Side-chain substitutions in an antibody Fv against ribosomal protein bS18

The target was small ribosomal subunit protein bS18 from a Poribacteria bacterium, possibly just one domain of it: MRNLRRRRRLTKEQIEELERQIDYKNLSFIRQYITDTGKIRPRRTTYLSAKGQRKLDVAIKRARQLALIPFSVH

The starting binder was an antibody Fv, made of heavy-chain and light-chain variable domains: VH: QVQLVESGGNVVQPGRSLRLSCTASGFTISSVQMHWVRQAPDKGLEWVAIIGPDADLKFYADSVKGRFTISRDNSKDTLYLQMNSLRAEDTAVYYCAKNGTSRDGYYYMDVWGQGTTVTVSS VL: DIQMTQSPSTLSASVGDRVTITCRASQSVYSYVAWYQQKPGKAPKLLIYKASNLQSGVPSRFSGSGSGTEFTLTISGLQPDDFATYYCQQGWAGFTFGQGTKVEIK

The site on the target combined helical residues, including L27, R31 and R64 to L66, with loops containing Y24, K25, D36 and the stretch that begins at A67. The heavy-chain CDR loops lay mostly against target Y24 to L27 and R64 to F71, while the light-chain loops faced target R31, D36 and A67 to P70. Residues are numbered sequentially along each chain, not by an antibody numbering scheme.

Every structure here, and every gain, loss or lack of effect, was estimated by computation rather than measured. Each mutant was made from and compared with the parent, meaning the best design up to that point.

Heavy-chain L57I made predicted binding much weaker. In the parent, this CDR-H2 leucine packed against target Y24 and L66, whereas the mutant could not be placed on the target with confidence. Isoleucine has the same size and much the same hydrophobicity as leucine, but it branches closer to the backbone. The result suggests that shape mattered here, and that being nonpolar was not enough.

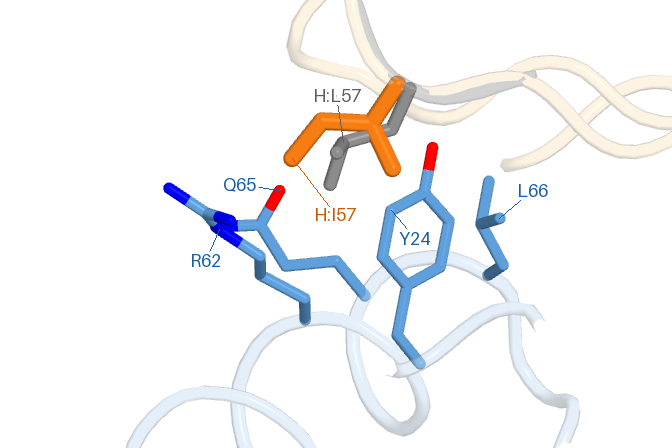
Heavy-chain L57I is shown with the old side chain in gray, the new one in orange, and target Y24, R62, Q65 and L66 in blue. Here and below, any dashes link polar atoms that lie close in one sampled model; the discussion ignores those that don't recur across predictions.

With heavy-chain L57G, predicted affinity fell sharply. Glycine left no side chain to lie against target Y24 and L66, and again no reliable binding pose emerged. It also makes a backbone more flexible, which may have added to the cost. Taken with the isoleucine result, this implied that the position needed both the bulk and the particular shape of leucine, which stayed.

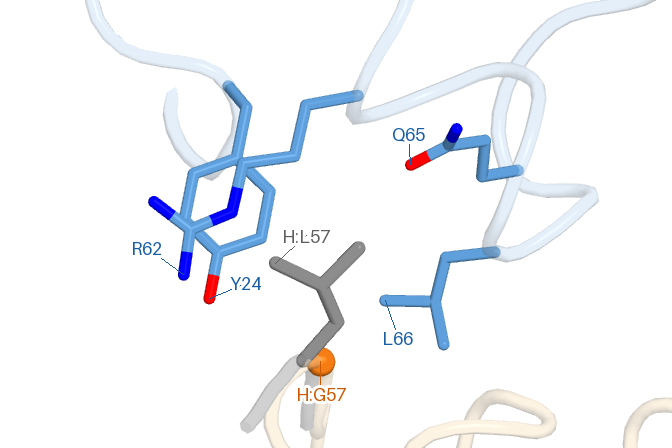
Heavy-chain L57G is shown with target Y24, R62, Q65 and L66.

Heavy-chain Q33F was predicted to weaken binding greatly. The parent's glutamine, in CDR-H1, hydrogen-bonded to the backbone of target Q65 and packed against target L66 and A67. Phenylalanine cannot form that bond and brings a rigid ring in place of a flexible chain. Either could have been responsible, and the modelled complex was too uncertain to separate them.

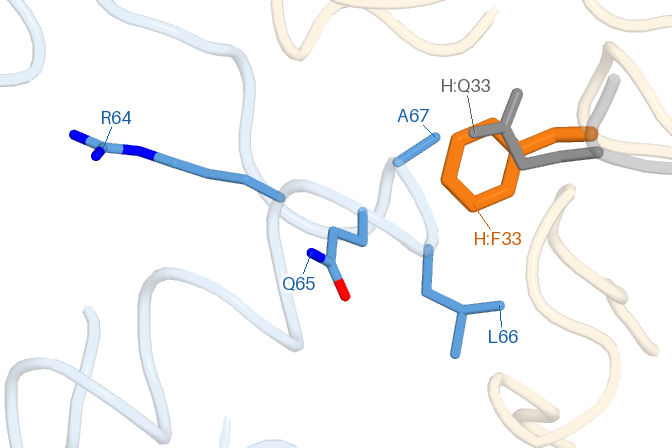
Heavy-chain Q33F, laid onto the parent's pose, is shown with target R64, Q65, L66 and A67.

For heavy-chain Q33Y, predicted affinity was far lower than the parent's. This mutant also lacked a dependable pose. Tyrosine can donate a hydrogen bond, but its hydroxyl sits at the far end of the ring, poorly placed to stand in for the glutamine amide. The likely reading was that an aromatic ring was too large this close to the backbone of target Q65, and glutamine was retained.

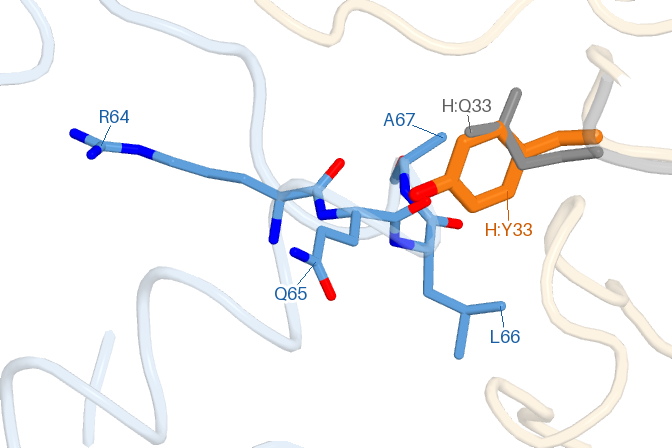
Heavy-chain Q33Y, laid onto the parent's pose, is shown with target R64, Q65, L66 and A67.

Heavy-chain F59M lowered predicted affinity. The CDR-H2 phenylalanine had packed against target K25, L27 and L68, and methionine reached the same residues, so the contacts alone did not explain the loss. A flat, rigid ring may cover the leucines and the aliphatic part of the lysine better than a thin, flexible chain does. The parent kept its phenylalanine.

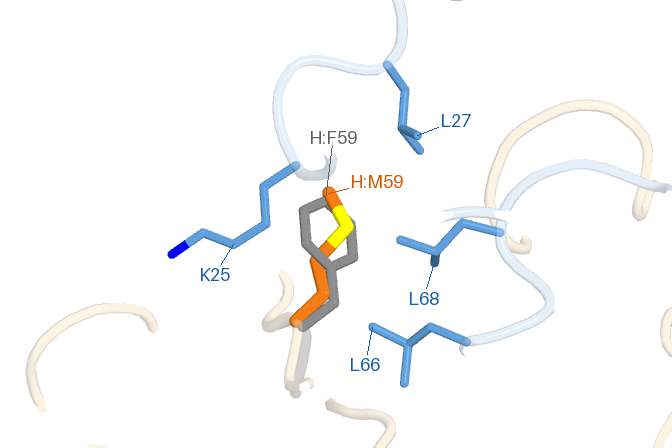
Heavy-chain F59M is shown with target K25, L27, L66 and L68.

Predicted binding was weaker with heavy-chain N99W. The asparagine, at the base of CDR-H3, had only grazed target A67, and the tryptophan mutant had no well-defined position on the target. A marginal contact can look like spare room, but the indole may have crowded the target or the neighbouring antibody loops. The substitution was dropped.

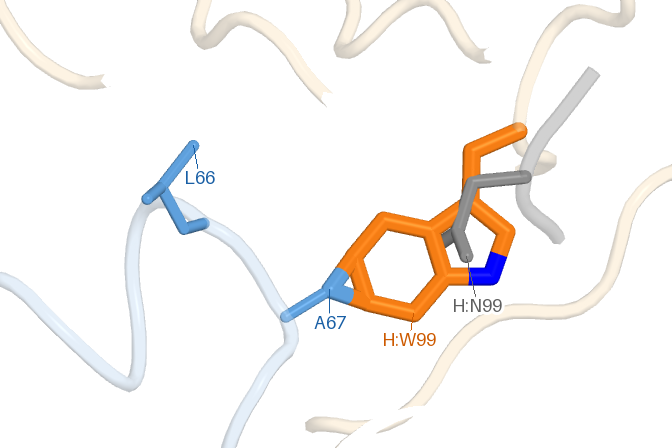
Heavy-chain N99W is shown with target L66 and A67.

With heavy-chain Q33N, predicted affinity rose. Asparagine carries the same amide as glutamine on a chain one carbon shorter. It kept the hydrogen bond to the backbone of target Q65 and the packing on target L66, while giving up the contact with target A67. Nearby, heavy-chain Y106 began to pack against target Q65, and its hydrogen bond now went to the backbone of that residue instead of target R64.

The shorter side chain may have let this end of the target helix settle more snugly against the antibody, which would also fit the losses seen with both aromatic rings. This mutant became the parent.

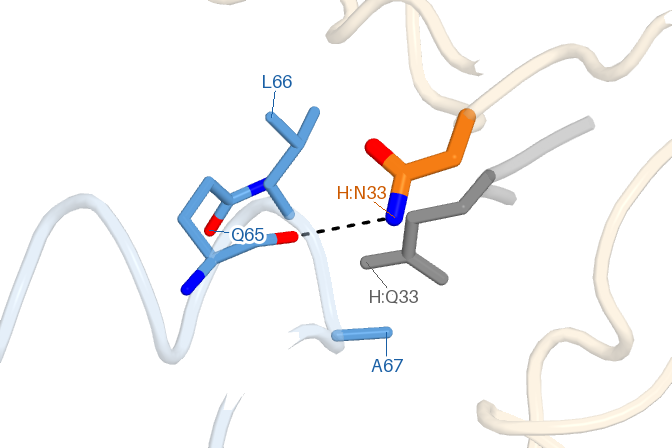
Heavy-chain Q33N is shown with target Q65, L66 and A67.

Heavy-chain G105Y left predicted affinity about the same. Neither the glycine nor the tyrosine made a lasting contact with the target. Although the position lies in CDR-H3, directly beside heavy-chain Y106, the added ring apparently found nothing on the target to pack against. Glycine remained.

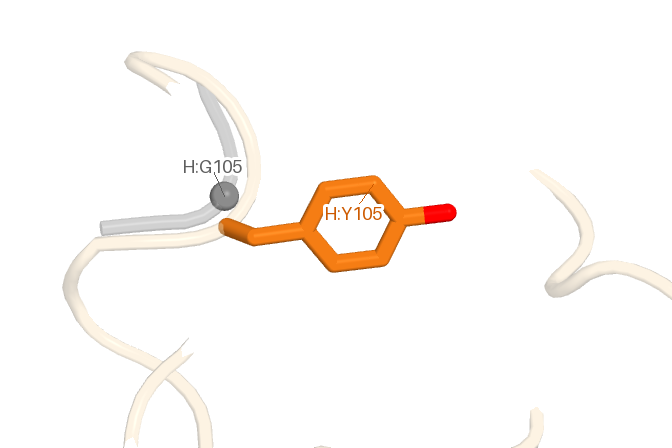
Heavy-chain G105Y is shown, with no target residue close enough to be drawn.

Light-chain Y30I had little effect on predicted binding. The CDR-L1 tyrosine had rested against target D36, and isoleucine made no persistent contact in its place. An uncharged ring lying against an aspartate need not be worth much, and this one appeared dispensable. With nothing gained, the parent was unchanged.

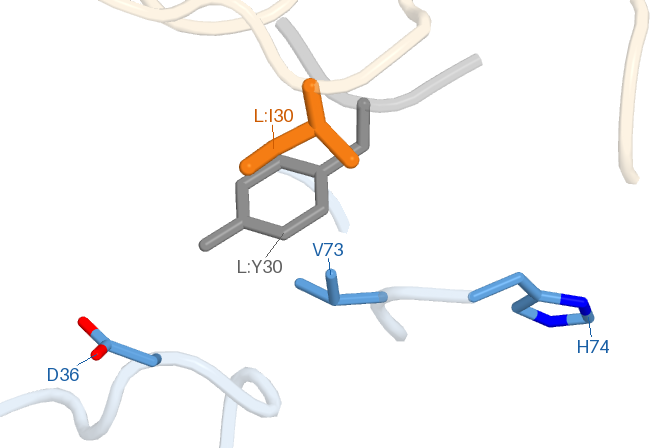
Light-chain Y30I is shown with target D36, V73 and H74.

Predicted affinity held roughly steady with heavy-chain Y106F. Removing the hydroxyl removed the hydrogen bond to the backbone of target Q65, but the ring still packed against target Q65, A67 and F71. This suggested that the bond added little overall, perhaps because a hydroxyl must give up its bonds to water in order to form one at an interface. Tyrosine was kept.

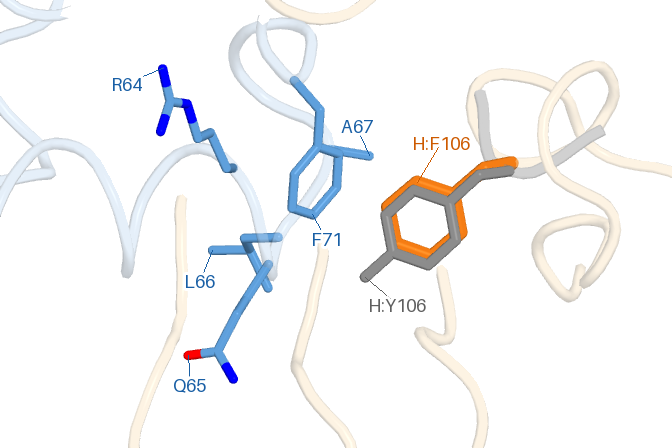
Heavy-chain Y106F is shown with target R64, Q65, L66, A67 and F71.

Heavy-chain residues aside, light-chain Y30H gave about the same predicted affinity as the parent. Histidine could in principle hydrogen-bond to target D36, but it lost the tyrosine's contact there and formed no stable replacement. As with isoleucine, the position seemed to contribute little, and the substitution was not carried forward.

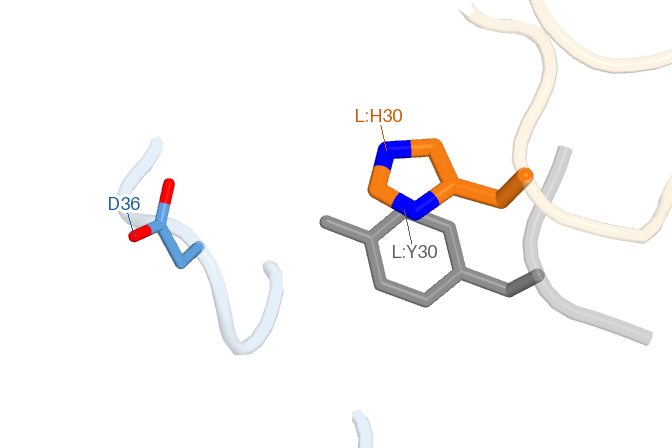
Light-chain Y30H is shown with target D36.

Light-chain W92Y was predicted to strengthen binding. In the starting design this CDR-L3 tryptophan had touched target R31, D36 and P70, but in the current parent it packed only on P70. Tyrosine preserved that contact and added target V73. Aromatic faces pack well against proline, and the smaller ring may have allowed the valine farther along the target loop to close in. The mutant became the new parent, carrying heavy-chain Q33N + light-chain W92Y.

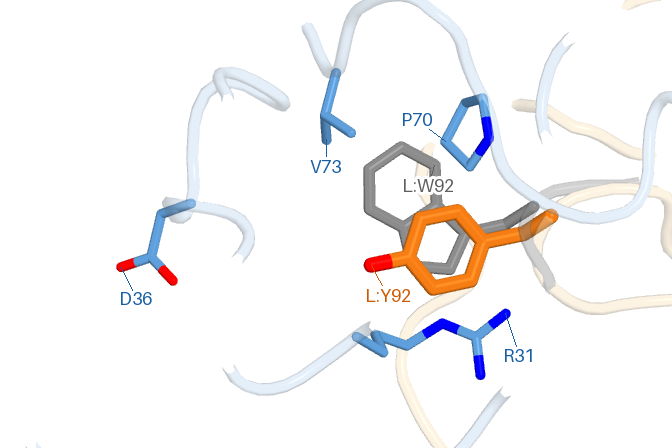
Light-chain W92Y is shown with target R31, D36, P70 and V73.

With heavy-chain Y106L, predicted affinity fell. Leucine still packed against target F71 but lost the hydrogen bond and the packing on target Q65 and A67. Heavy-chain R103 picked up a contact with target F71, which did not make up the difference. Since phenylalanine had lost the same hydrogen bond at no evident cost, the missing ring was the more probable cause, and tyrosine stayed.

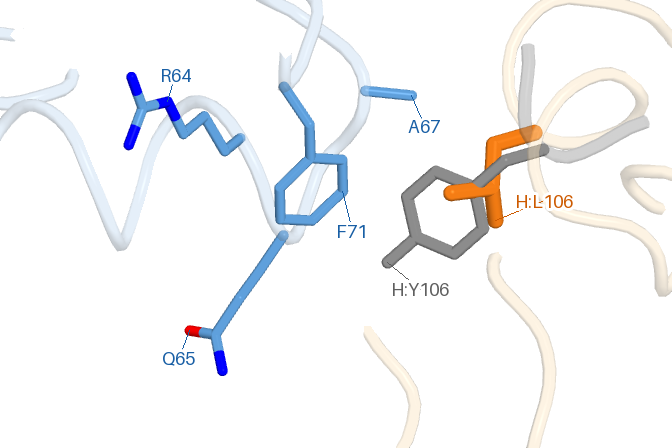
Heavy-chain Y106L is shown with target R64, Q65, A67 and F71.

Heavy-chain D56K produced no appreciable change in predicted binding. Aspartate and lysine each made only glancing contact with target Y24. A charge reversal might be expected to matter against such a basic protein, but this CDR-H2 position was probably too peripheral for either charge to count. The aspartate was left in place.

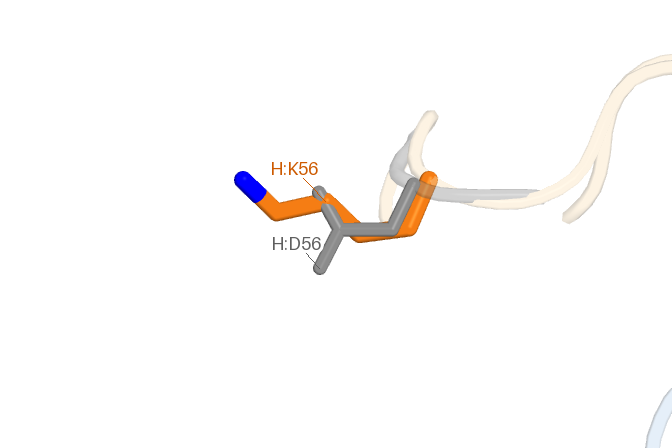
Heavy-chain D56K is shown, with no target residue close enough to be drawn.

Heavy-chain Y107R made predicted binding weaker. In the parent, this CDR-H3 tyrosine packed against target A67 and P70 and hydrogen-bonded to the backbone of target F71. Arginine kept the P70 contact, lost A67 and bonded to the backbone of target I69 instead. A flexible, charged chain was probably a poorer match than a ring for this nonpolar stretch, even with a new hydrogen bond. The parent was retained.

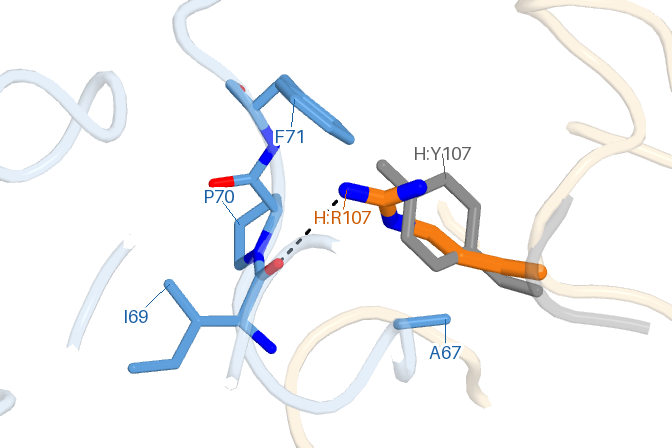
Heavy-chain Y107R is shown with target A67, I69, P70 and F71.

The best design overall was therefore heavy-chain Q33N + light-chain W92Y. Its predicted affinity was much higher than that of the starting antibody, although the modelled interface was only moderately certain.

Its sequence was: VH: QVQLVESGGNVVQPGRSLRLSCTASGFTISSVNMHWVRQAPDKGLEWVAIIGPDADLKFYADSVKGRFTISRDNSKDTLYLQMNSLRAEDTAVYYCAKNGTSRDGYYYMDVWGQGTTVTVSS VL: DIQMTQSPSTLSASVGDRVTITCRASQSVYSYVAWYQQKPGKAPKLLIYKASNLQSGVPSRFSGSGSGTEFTLTISGLQPDDFATYYCQQGYAGFTFGQGTKVEIK

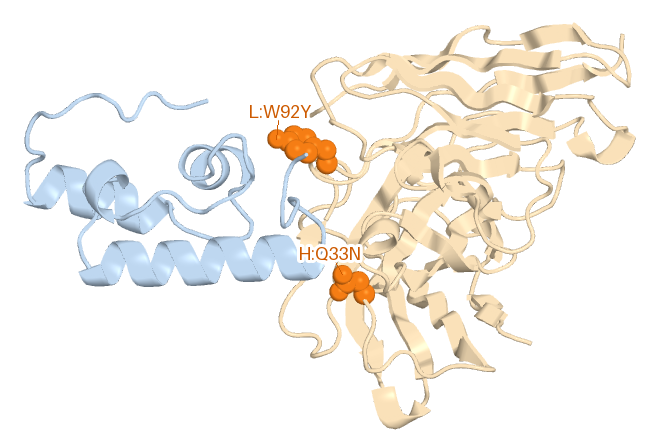
The whole final complex is shown with the target in pale blue, the binder in pale orange, and the side chains that differ from the start as orange spheres.

The predictions favored a binder that covered the target's largely nonpolar run from L66 to V73, along with the patch at Y24, K25 and L27, and hydrogen-bonded to the exposed backbone. At heavy-chain 33 they favored a short amide facing the backbone of target Q65, and at heavy-chain 57 a leucine against target Y24 and L66. Aromatic rings were preferred at heavy-chain 59 over target K25, L27 and L68, at heavy-chain 106 against target Q65, A67 and F71, and at heavy-chain 107 against target A67 and P70. At light-chain 92, tyrosine was favored over tryptophan and reached both target P70 and V73. Heavy-chain I50 and K58 and light-chain Y32, G94 and F95 also contacted the target but were not varied.

The same predictions argued against aromatic rings at heavy-chain 33, tryptophan at heavy-chain 99, isoleucine or glycine at heavy-chain 57, and the non-aromatic replacements tried at heavy-chain 59, 106 and 107. The substitutions at heavy-chain 56 and 105 and light-chain 30 offered little either way. What the predictions rewarded was a modest trimming of a contacting side chain that preserved its chemistry.